A phenylalanine on a short helix stands out in this site, with a mostly nonpolar strand surface nearby and acidic side chains scattered around it. The target is a RimI-like ribosomal protein S18 acetylase from Gammaproteobacteria, or possibly one domain of it, and the binder is a 92-residue miniprotein. All structures and outcomes here are computed, and none is measured.

Target sequence: MTFSYRRLKSDDALSYRHIRLESLKLYPEYYGSNYDDELNQPELFFESQIKSASPENIMIGAYRDNILIGLCGLITTEGNQFLIVQMYVRAEFQGNGVGQGLLSEAKSQLIQHKRSSLVLTVYEENKSALDAYSRAGFTAISRDGKEITMSYQP

Starting binder sequence: MRRATEEDRKEILEELEELDKLADKVEDEKRKKYYKRLIKRFIKILRENDRVLVERVISDGKWYYNFRPIGSGSPIRLVGVSDNNEILLYDV

Modelled complex:
Amino acid sequence: MTFSYRRLKSDDALSYRHIRLESLKLYPEYYGSNYDDELNQPELFFESQIKSASPENIMIGAYRDNILIGLCGLITTEGNQFLIVQMYVRAEFQGNGVGQGLLSEAKSQLIQHKRSSLVLTVYEENKSALDAYSRAGFTAISRDGKEITMSYQP
Amino acid sequence: MRRATEEDRKEILEELEELDKLADKVEDEKRKKYYKRLIKRFIKILRENDRVLVERVISDGKWYYNFRPIGSGSPIRLVGVSDNNEILLYDV
């Protein structure tokens, strides 16, 4: 196994900024944030949360040889839940189980921070993602149009 | 997330108006420009989309609005003011 997974620490804030901006540039249709707007922001949201070691909002990184290659953000929401945001794996590392590794670390953080569940949304036509989340133990809990909300409860 | 009611939309718009006033007071021109741009964009999203999802998220011990149009994937829009009048306005 050549990948490792951990919560980003204060020293990781700059590398986070770089990989996040990369994701926005390469996949603008997947994220609500605009690359040009975020590029010009002095400090991104998770950049500040990482620097402050936020107890509410956690960024998980996937690493290969100490290089950050994937992200999974956790935001504390209503009902004591973690909302998964900013899921990303650099293209050259896709198909290597990195997404599953990020989700496994998210489950560890869920327990550590005593949250009730992990929650995310995914489009119904994204069968690959639906299958991946189902394999990780997520189940569908609601649907609004083509968007499916999935939940993992320990 | 749940579908925003007209009351939710009104509350978020009122919060954005308060943030606009606070943004005018921001001394850092780069940060002020970013906030003003985001506020304008968030108001436009609320006005142009009749189907918006809403929930609240926590940061620094405070609850803020998170909203997005249905069908926009997983964008997150944090809107709120901290206890010390710091702006929490992010596109996550």

Target residues are always labelled as such, and all others belong to the binder. The starting design is the first lead.

## Step 1: Y34->F and N66->Q

The Y34->F, N66->Q mutant is predicted to bind less avidly than the current lead. Y34, on the second helix, lies against target Q41 and hydrogen-bonds to it and to target E38. N66, on the third strand, only grazes target L83. After the swaps, the binder cannot be placed reliably. Phenylalanine lacks the hydroxyl for those hydrogen bonds, a plausible cost, but the longer glutamine could also be responsible.

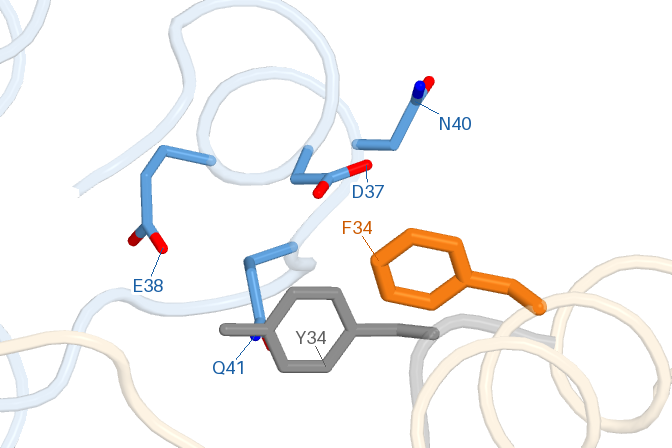
Y34->F near target D37, E38, N40 and Q41, with the old side chain in gray, the new one in orange and target residues in blue. These views use one predicted model apiece and draw its polar contacts as dashes; only those that persist from model to model count as bonds in the text.

## Step 2: I70->R and L78->F

The predicted verdict on I70->R with L78->F is an equivalent binder. Loop residue I70 rests against target D144, and arginine keeps that contact while adding a salt bridge. On the fourth strand, L78 meets target F45, and phenylalanine reaches target I75 as well. The extra contacts bring no net gain, perhaps because exposed salt bridges compete with water. Neither swap is kept.

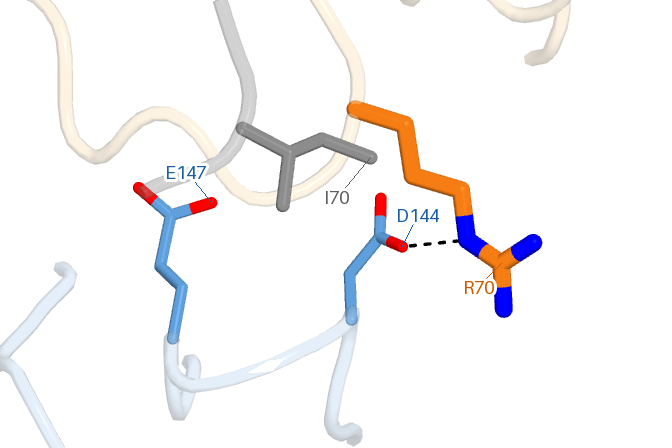
I70->R beside target D144 and E147.

## Step 3: V92->I

With V92->I, binding is expected to stay level. The C-terminal valine sits against target F45 and F46, and its backbone hydrogen-bonds to target R20 and Q86. Isoleucine stays on target F45, leans on target I75 and Q86, and moves its backbone bonding to target S33. This looks like an even trade between similar branched side chains, and valine remains.

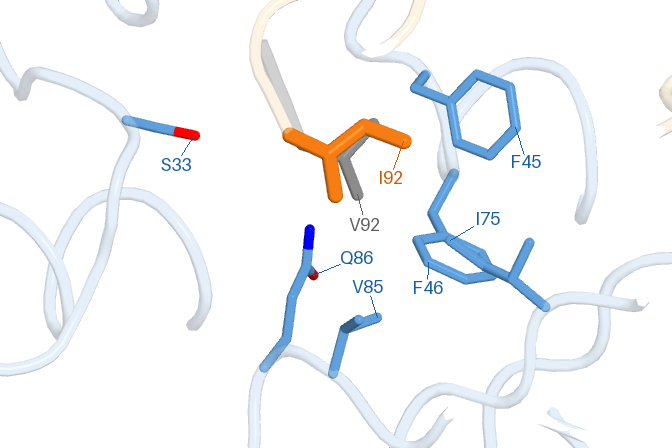
V92->I among target S33, F45, F46, I75, V85 and Q86.

## Step 4: R31->N

With R31->N, the modelled binder appears to hold the target less tightly. R31, on the second helix, just brushes target P42, and asparagine sits closer against it. Elsewhere, R3 loses its salt bridge to target D144 and W63 leaves target E78. The local contact does not explain the decline, though asparagine's low helix propensity may contribute. The swap is dropped.

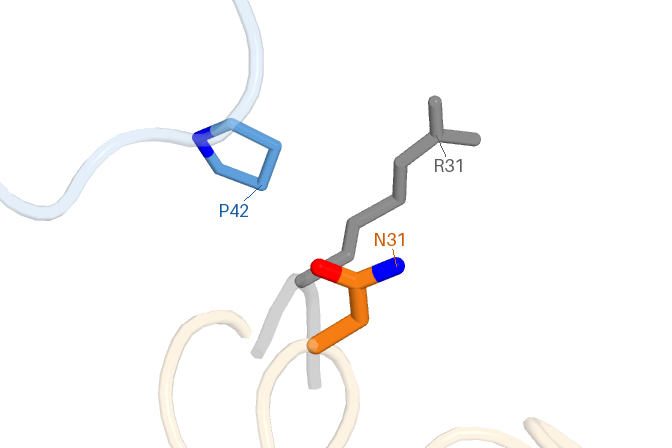
R31->N next to target P42.

## Step 5: P75->T

Given P75->T, the model expects improved binding. This loop proline lies against target G32. Threonine keeps the contact and adds a hydrogen bond to that glycine's backbone. Proline has no hydrogen-bond donor, so a small polar side chain seems better suited to exposed target backbone. R51 also gains a salt bridge to target D144, while R56 loses its backbone bonds to target E78. This variant becomes the current lead.

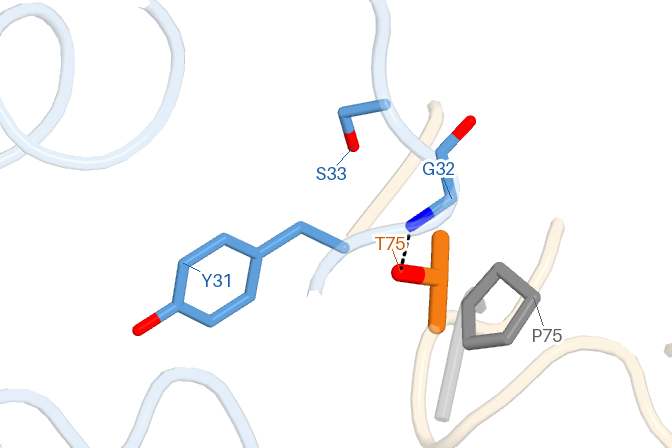
P75->T alongside target Y31, G32 and S33.

## Step 6: R3->Y and R31->L

The R3->Y, R31->L mutant is predicted to bind about as well as the current lead. On the first strand, tyrosine replaces the salt bridge from R3 to target D144 with a hydrogen bond. R31 now rests on target P42, whereas leucine finds no lasting contact. The pair is tolerated, suggesting that neither positive charge is essential, but it is not kept.

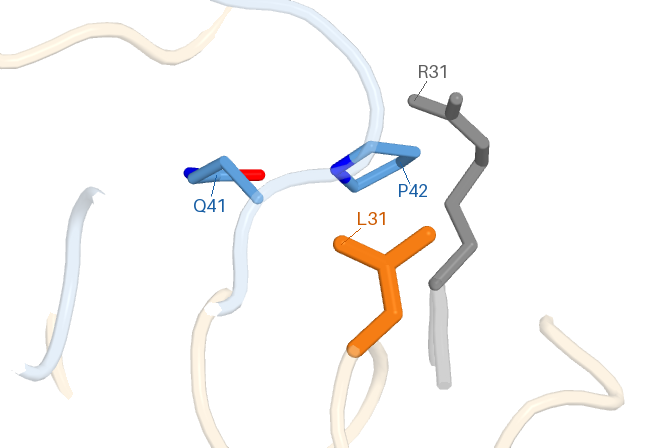
R31->L near target Q41 and P42.

## Step 7: I70->P and T75->P

For I70->P with T75->P, the computed verdict is an impaired binder. Position 70 leaves target D144 and only skims target E147. Position 75 gives up its hydrogen bond and contact with target G32 and settles against target V85. The reversion probably undoes the gain of step 5, although a proline at 70 may also constrain the loop. The lead is unchanged.

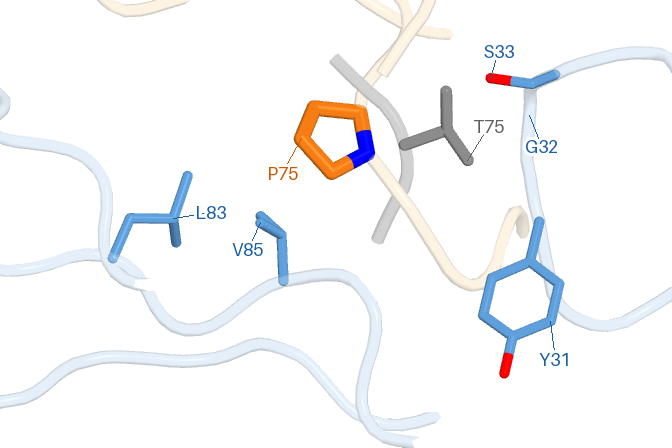
T75->P with target Y31, G32, S33, L83 and V85.

## Step 8: R68->K and Y90->Q

With R68->K and Y90->Q, binding is expected to fall sharply. On the third strand, lysine preserves the salt bridge from R68 to target E147 but not the contact with target T121. On the fifth strand, glutamine still touches target F45, though without tyrosine's aromatic face. The binder moves on the target, separating R41 from target D37 and T75 from target G32. Both larger side chains may help hold the orientation, but their effects cannot be separated. The swaps are discarded.

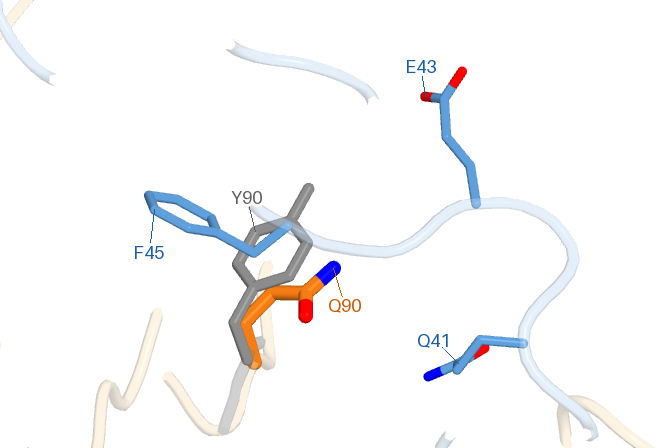
Y90->Q beside target Q41, E43 and F45.

## Step 9: R3->Y and N66->M

With R3->Y and N66->M, the binder appears in the prediction to bind more tightly. Y3 again hydrogen-bonds to target D144 in place of the salt bridge. N66 has no consistent partner, but methionine reaches target I75, and Y90 picks up target L44. A flexible hydrophobic chain is a natural match for isoleucine and may supply the gain, though neither swap is tested alone. Both enter the current lead.

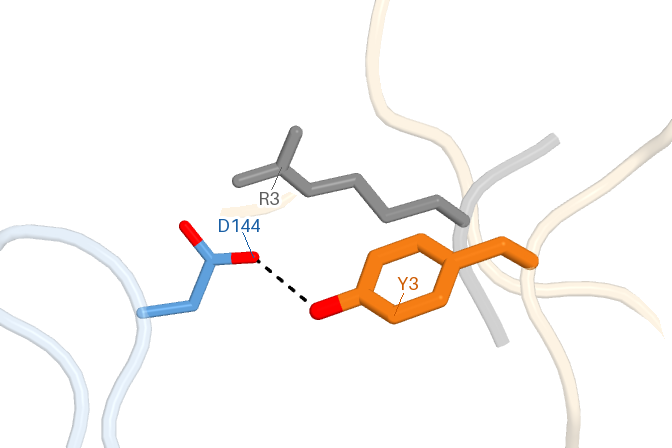
R3->Y next to target D144.

## Step 10: V54->P and M66->Q

Given V54->P and M66->Q, the model expects greatly diminished binding. V54 makes no regular target contact, while M66 lies against target I75. The variant has no dependable placement. Proline removes a backbone NH and could distort the second strand, which goes on to pair with the target through I58. Glutamine also puts a polar group by a hydrophobic surface. Either could be at fault, and neither is kept.

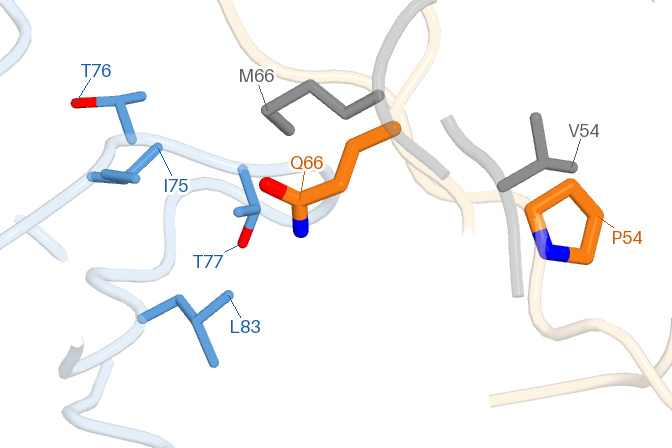
M66->Q and V54->P near target I75, T76, T77 and L83.

## Step 11: L78->V

The L78->V mutant is predicted to bind less avidly than the current lead. Leucine reaches target F45, whereas valine, one carbon shorter, keeps no stable contact. Since phenylalanine is tolerated in step 2, this position seems to need a nonpolar side chain with enough reach. Leucine stays.

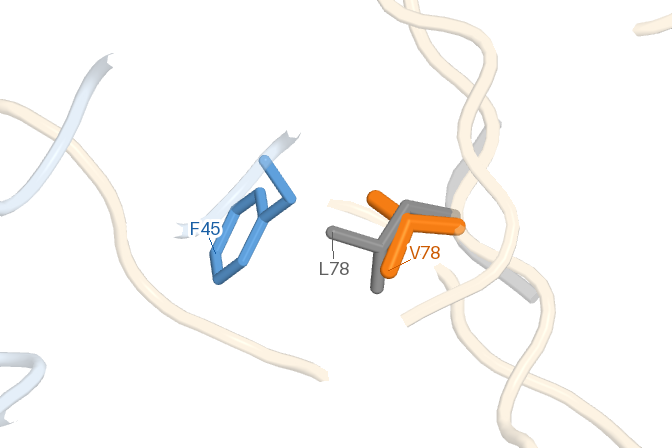
L78->V facing target F45.

## Step 12: R31->Y and R41->Y

The predicted verdict on R31->Y with R41->Y is a weaker binder. Tyrosine at 31 rests on target P42, as arginine does. Farther along the helix, R41 forms a salt bridge with target D37, and its replacement finds no regular partner. Losing that charge pair is the likelier explanation, although it is not isolated. Both swaps are dropped.

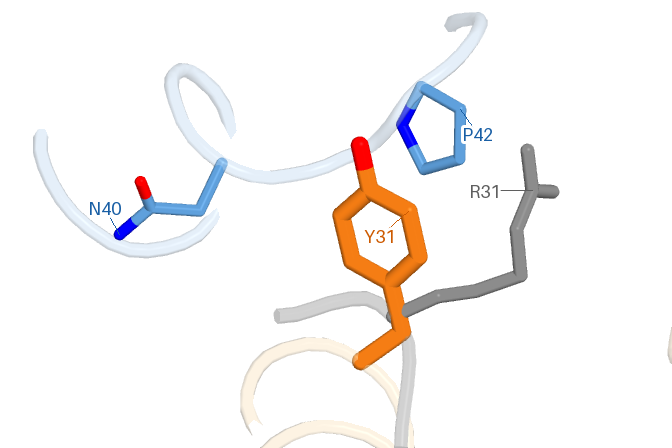
R31->Y near target N40 and P42.

## Step 13: L89->Y

With L89->Y, binding is expected to decrease greatly. L89, on the fifth strand, only brushes target Q41, and tyrosine makes similarly faint contact with target E38 and Q41. Neighbouring Y90 loses target L44. These small changes hardly explain so large a drop, though the bulky ring may disturb the binder's own packing. The lead is unchanged.

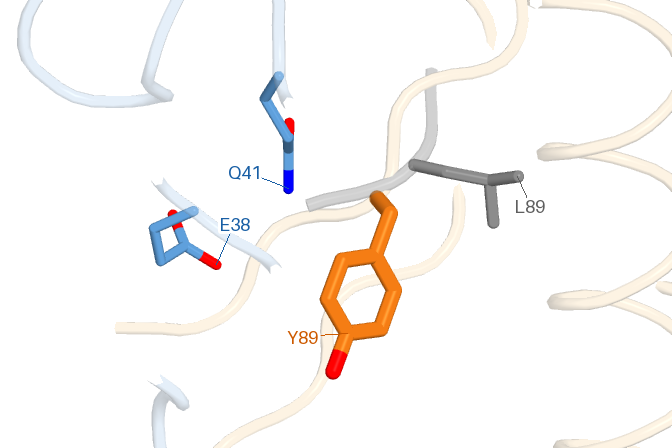
L89->Y beside target E38 and Q41.

## Step 14: R31->L and L89->I

With R31->L and L89->I, the modelled binder appears to bind more tightly. This time L31 rests on target P42, like the arginine it replaces. I89 grazes target Q41 as leucine does, and Y90 gains contact with that glutamine. Leucine favors helices and isoleucine favors strands, so the pair may steady the binding face, but neither can take sole credit. Both are carried into the current lead.

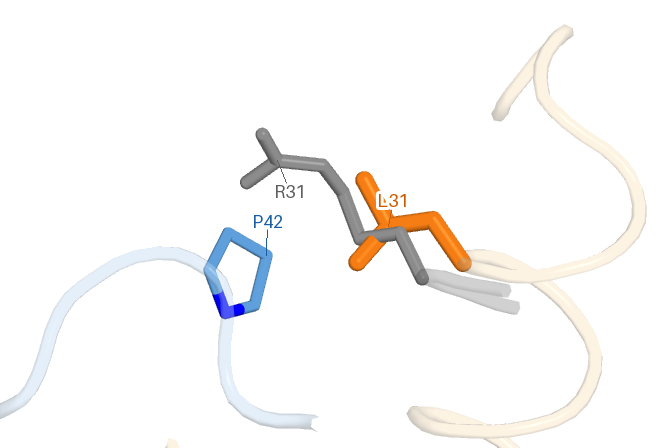
R31->L next to target P42.

## Step 15: M66->E

Given M66->E, the model expects much poorer binding. Methionine lies against target I75, and with glutamate no credible complex emerges. Burying a charge against nonpolar residues is costly, and the surrounding target surface is already acidic. This single swap supports a hydrophobic preference at 66 and fits both glutamine results, while the shorter asparagine may simply stay clear of the surface. Methionine stays.

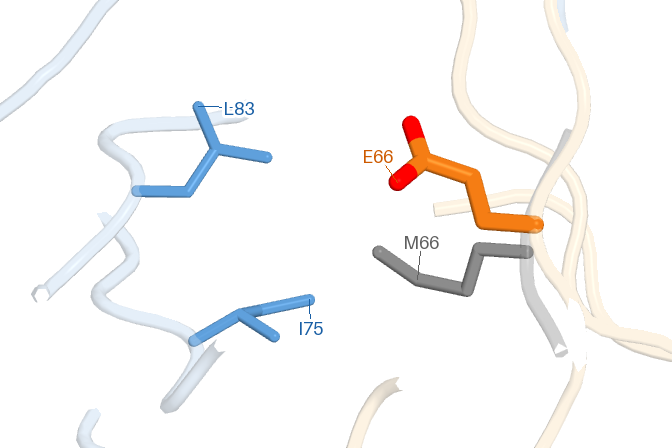
M66->E near target I75 and L83.

## Step 16: S59->A and R77->Q

The S59->A, R77->Q mutant is predicted to bind less avidly than the current lead. S59, on the second strand, hydrogen-bonds to target Q49, whereas alanine has no hydroxyl and touches target F45 instead. R77, on the fourth strand, bonds to the backbone of target G32, and glutamine keeps no contact. M66 also slips from target I75 to target L83. Either lost hydrogen bond could matter, and neither swap is kept.

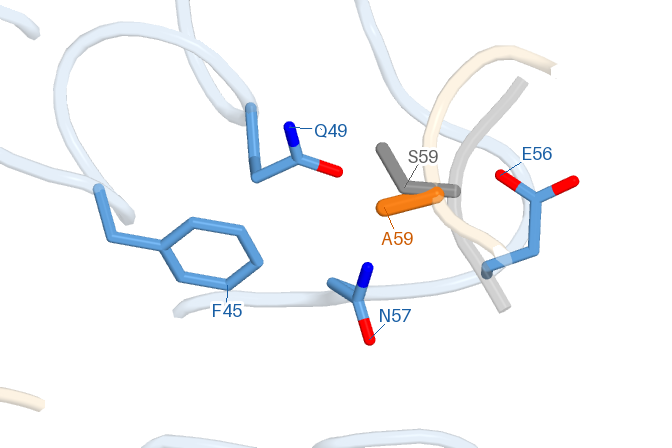
S59->A among target F45, Q49, E56 and N57.

## Step 17: Y34->V and L38->D

For Y34->V with L38->D, the computed verdict is a severely impaired binder. Y34 lies across target D37 and Q41 and hydrogen-bonds to the latter, while L38 lightly touches target D37. Neither replacement holds a contact, and S74 and T75 lose their backbone pairing with target Y30 and Y31, respectively. Valine is probably too short, and aspartate may be repelled by target D37 or weaken the helix. The pair is discarded.

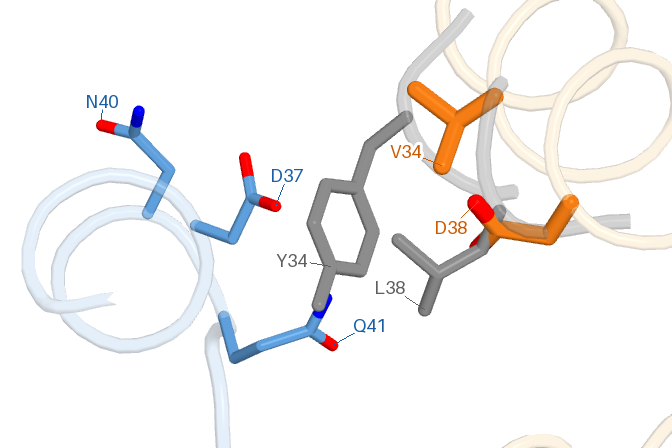
Y34->V and L38->D near target D37, N40 and Q41.

## The resulting design

The best design is the lead from step 14, carrying R3->Y, R31->L, N66->M, P75->T and L89->I. It is predicted to bind far better than the starting design, with a confidently modelled interface. In this complex, T75 hydrogen-bonds to the backbone of target Y31 and to target S33, so its partners have shifted since step 5.

Final binder sequence: MRYATEEDRKEILEELEELDKLADKVEDEKLKKYYKRLIKRFIKILRENDRVLVERVISDGKWYYMFRPIGSGSTIRLVGVSDNNEILIYDV

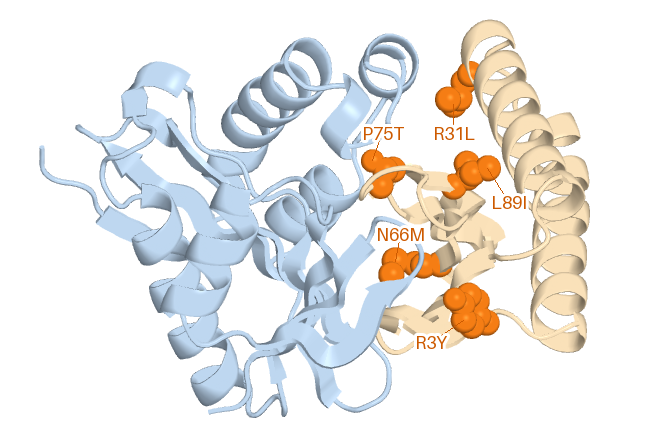
The whole final complex, with the target in pale blue, the binder in pale orange and the side chains that differ from the start as orange spheres.

## What this target wants

The predictions favor nonpolar cover for target F45 and I75. That means leucine or possibly phenylalanine at 78, valine or isoleucine at 92, methionine at 66 and probably an aromatic ring at 90. They also favor threonine over proline at 75, where the loop meets target Y31 to S33. The backbone pairing of I58 with target T76 appears in both the starting and final complexes.

Around this core, the favored design keeps Y34 against target Q41, R37 and R41 paired with target D37, and R68 paired with target E147. S59 and R77 supply hydrogen bonds, and L31 and I89 do well together. Much of this evidence comes from paired swaps, so individual contributions remain uncertain. Target D144 accepts tyrosine at 3, and a salt bridge to it from 70 shows no clear benefit.

The clearest things to avoid, according to the predictions, are glutamate at 66, tyrosine at 89, valine at 78 and asparagine at 31. Glutamine at 66, proline at 54 or 70, aspartate at 38 and any replacement of Y34 are also suspect, though each is seen only alongside another swap.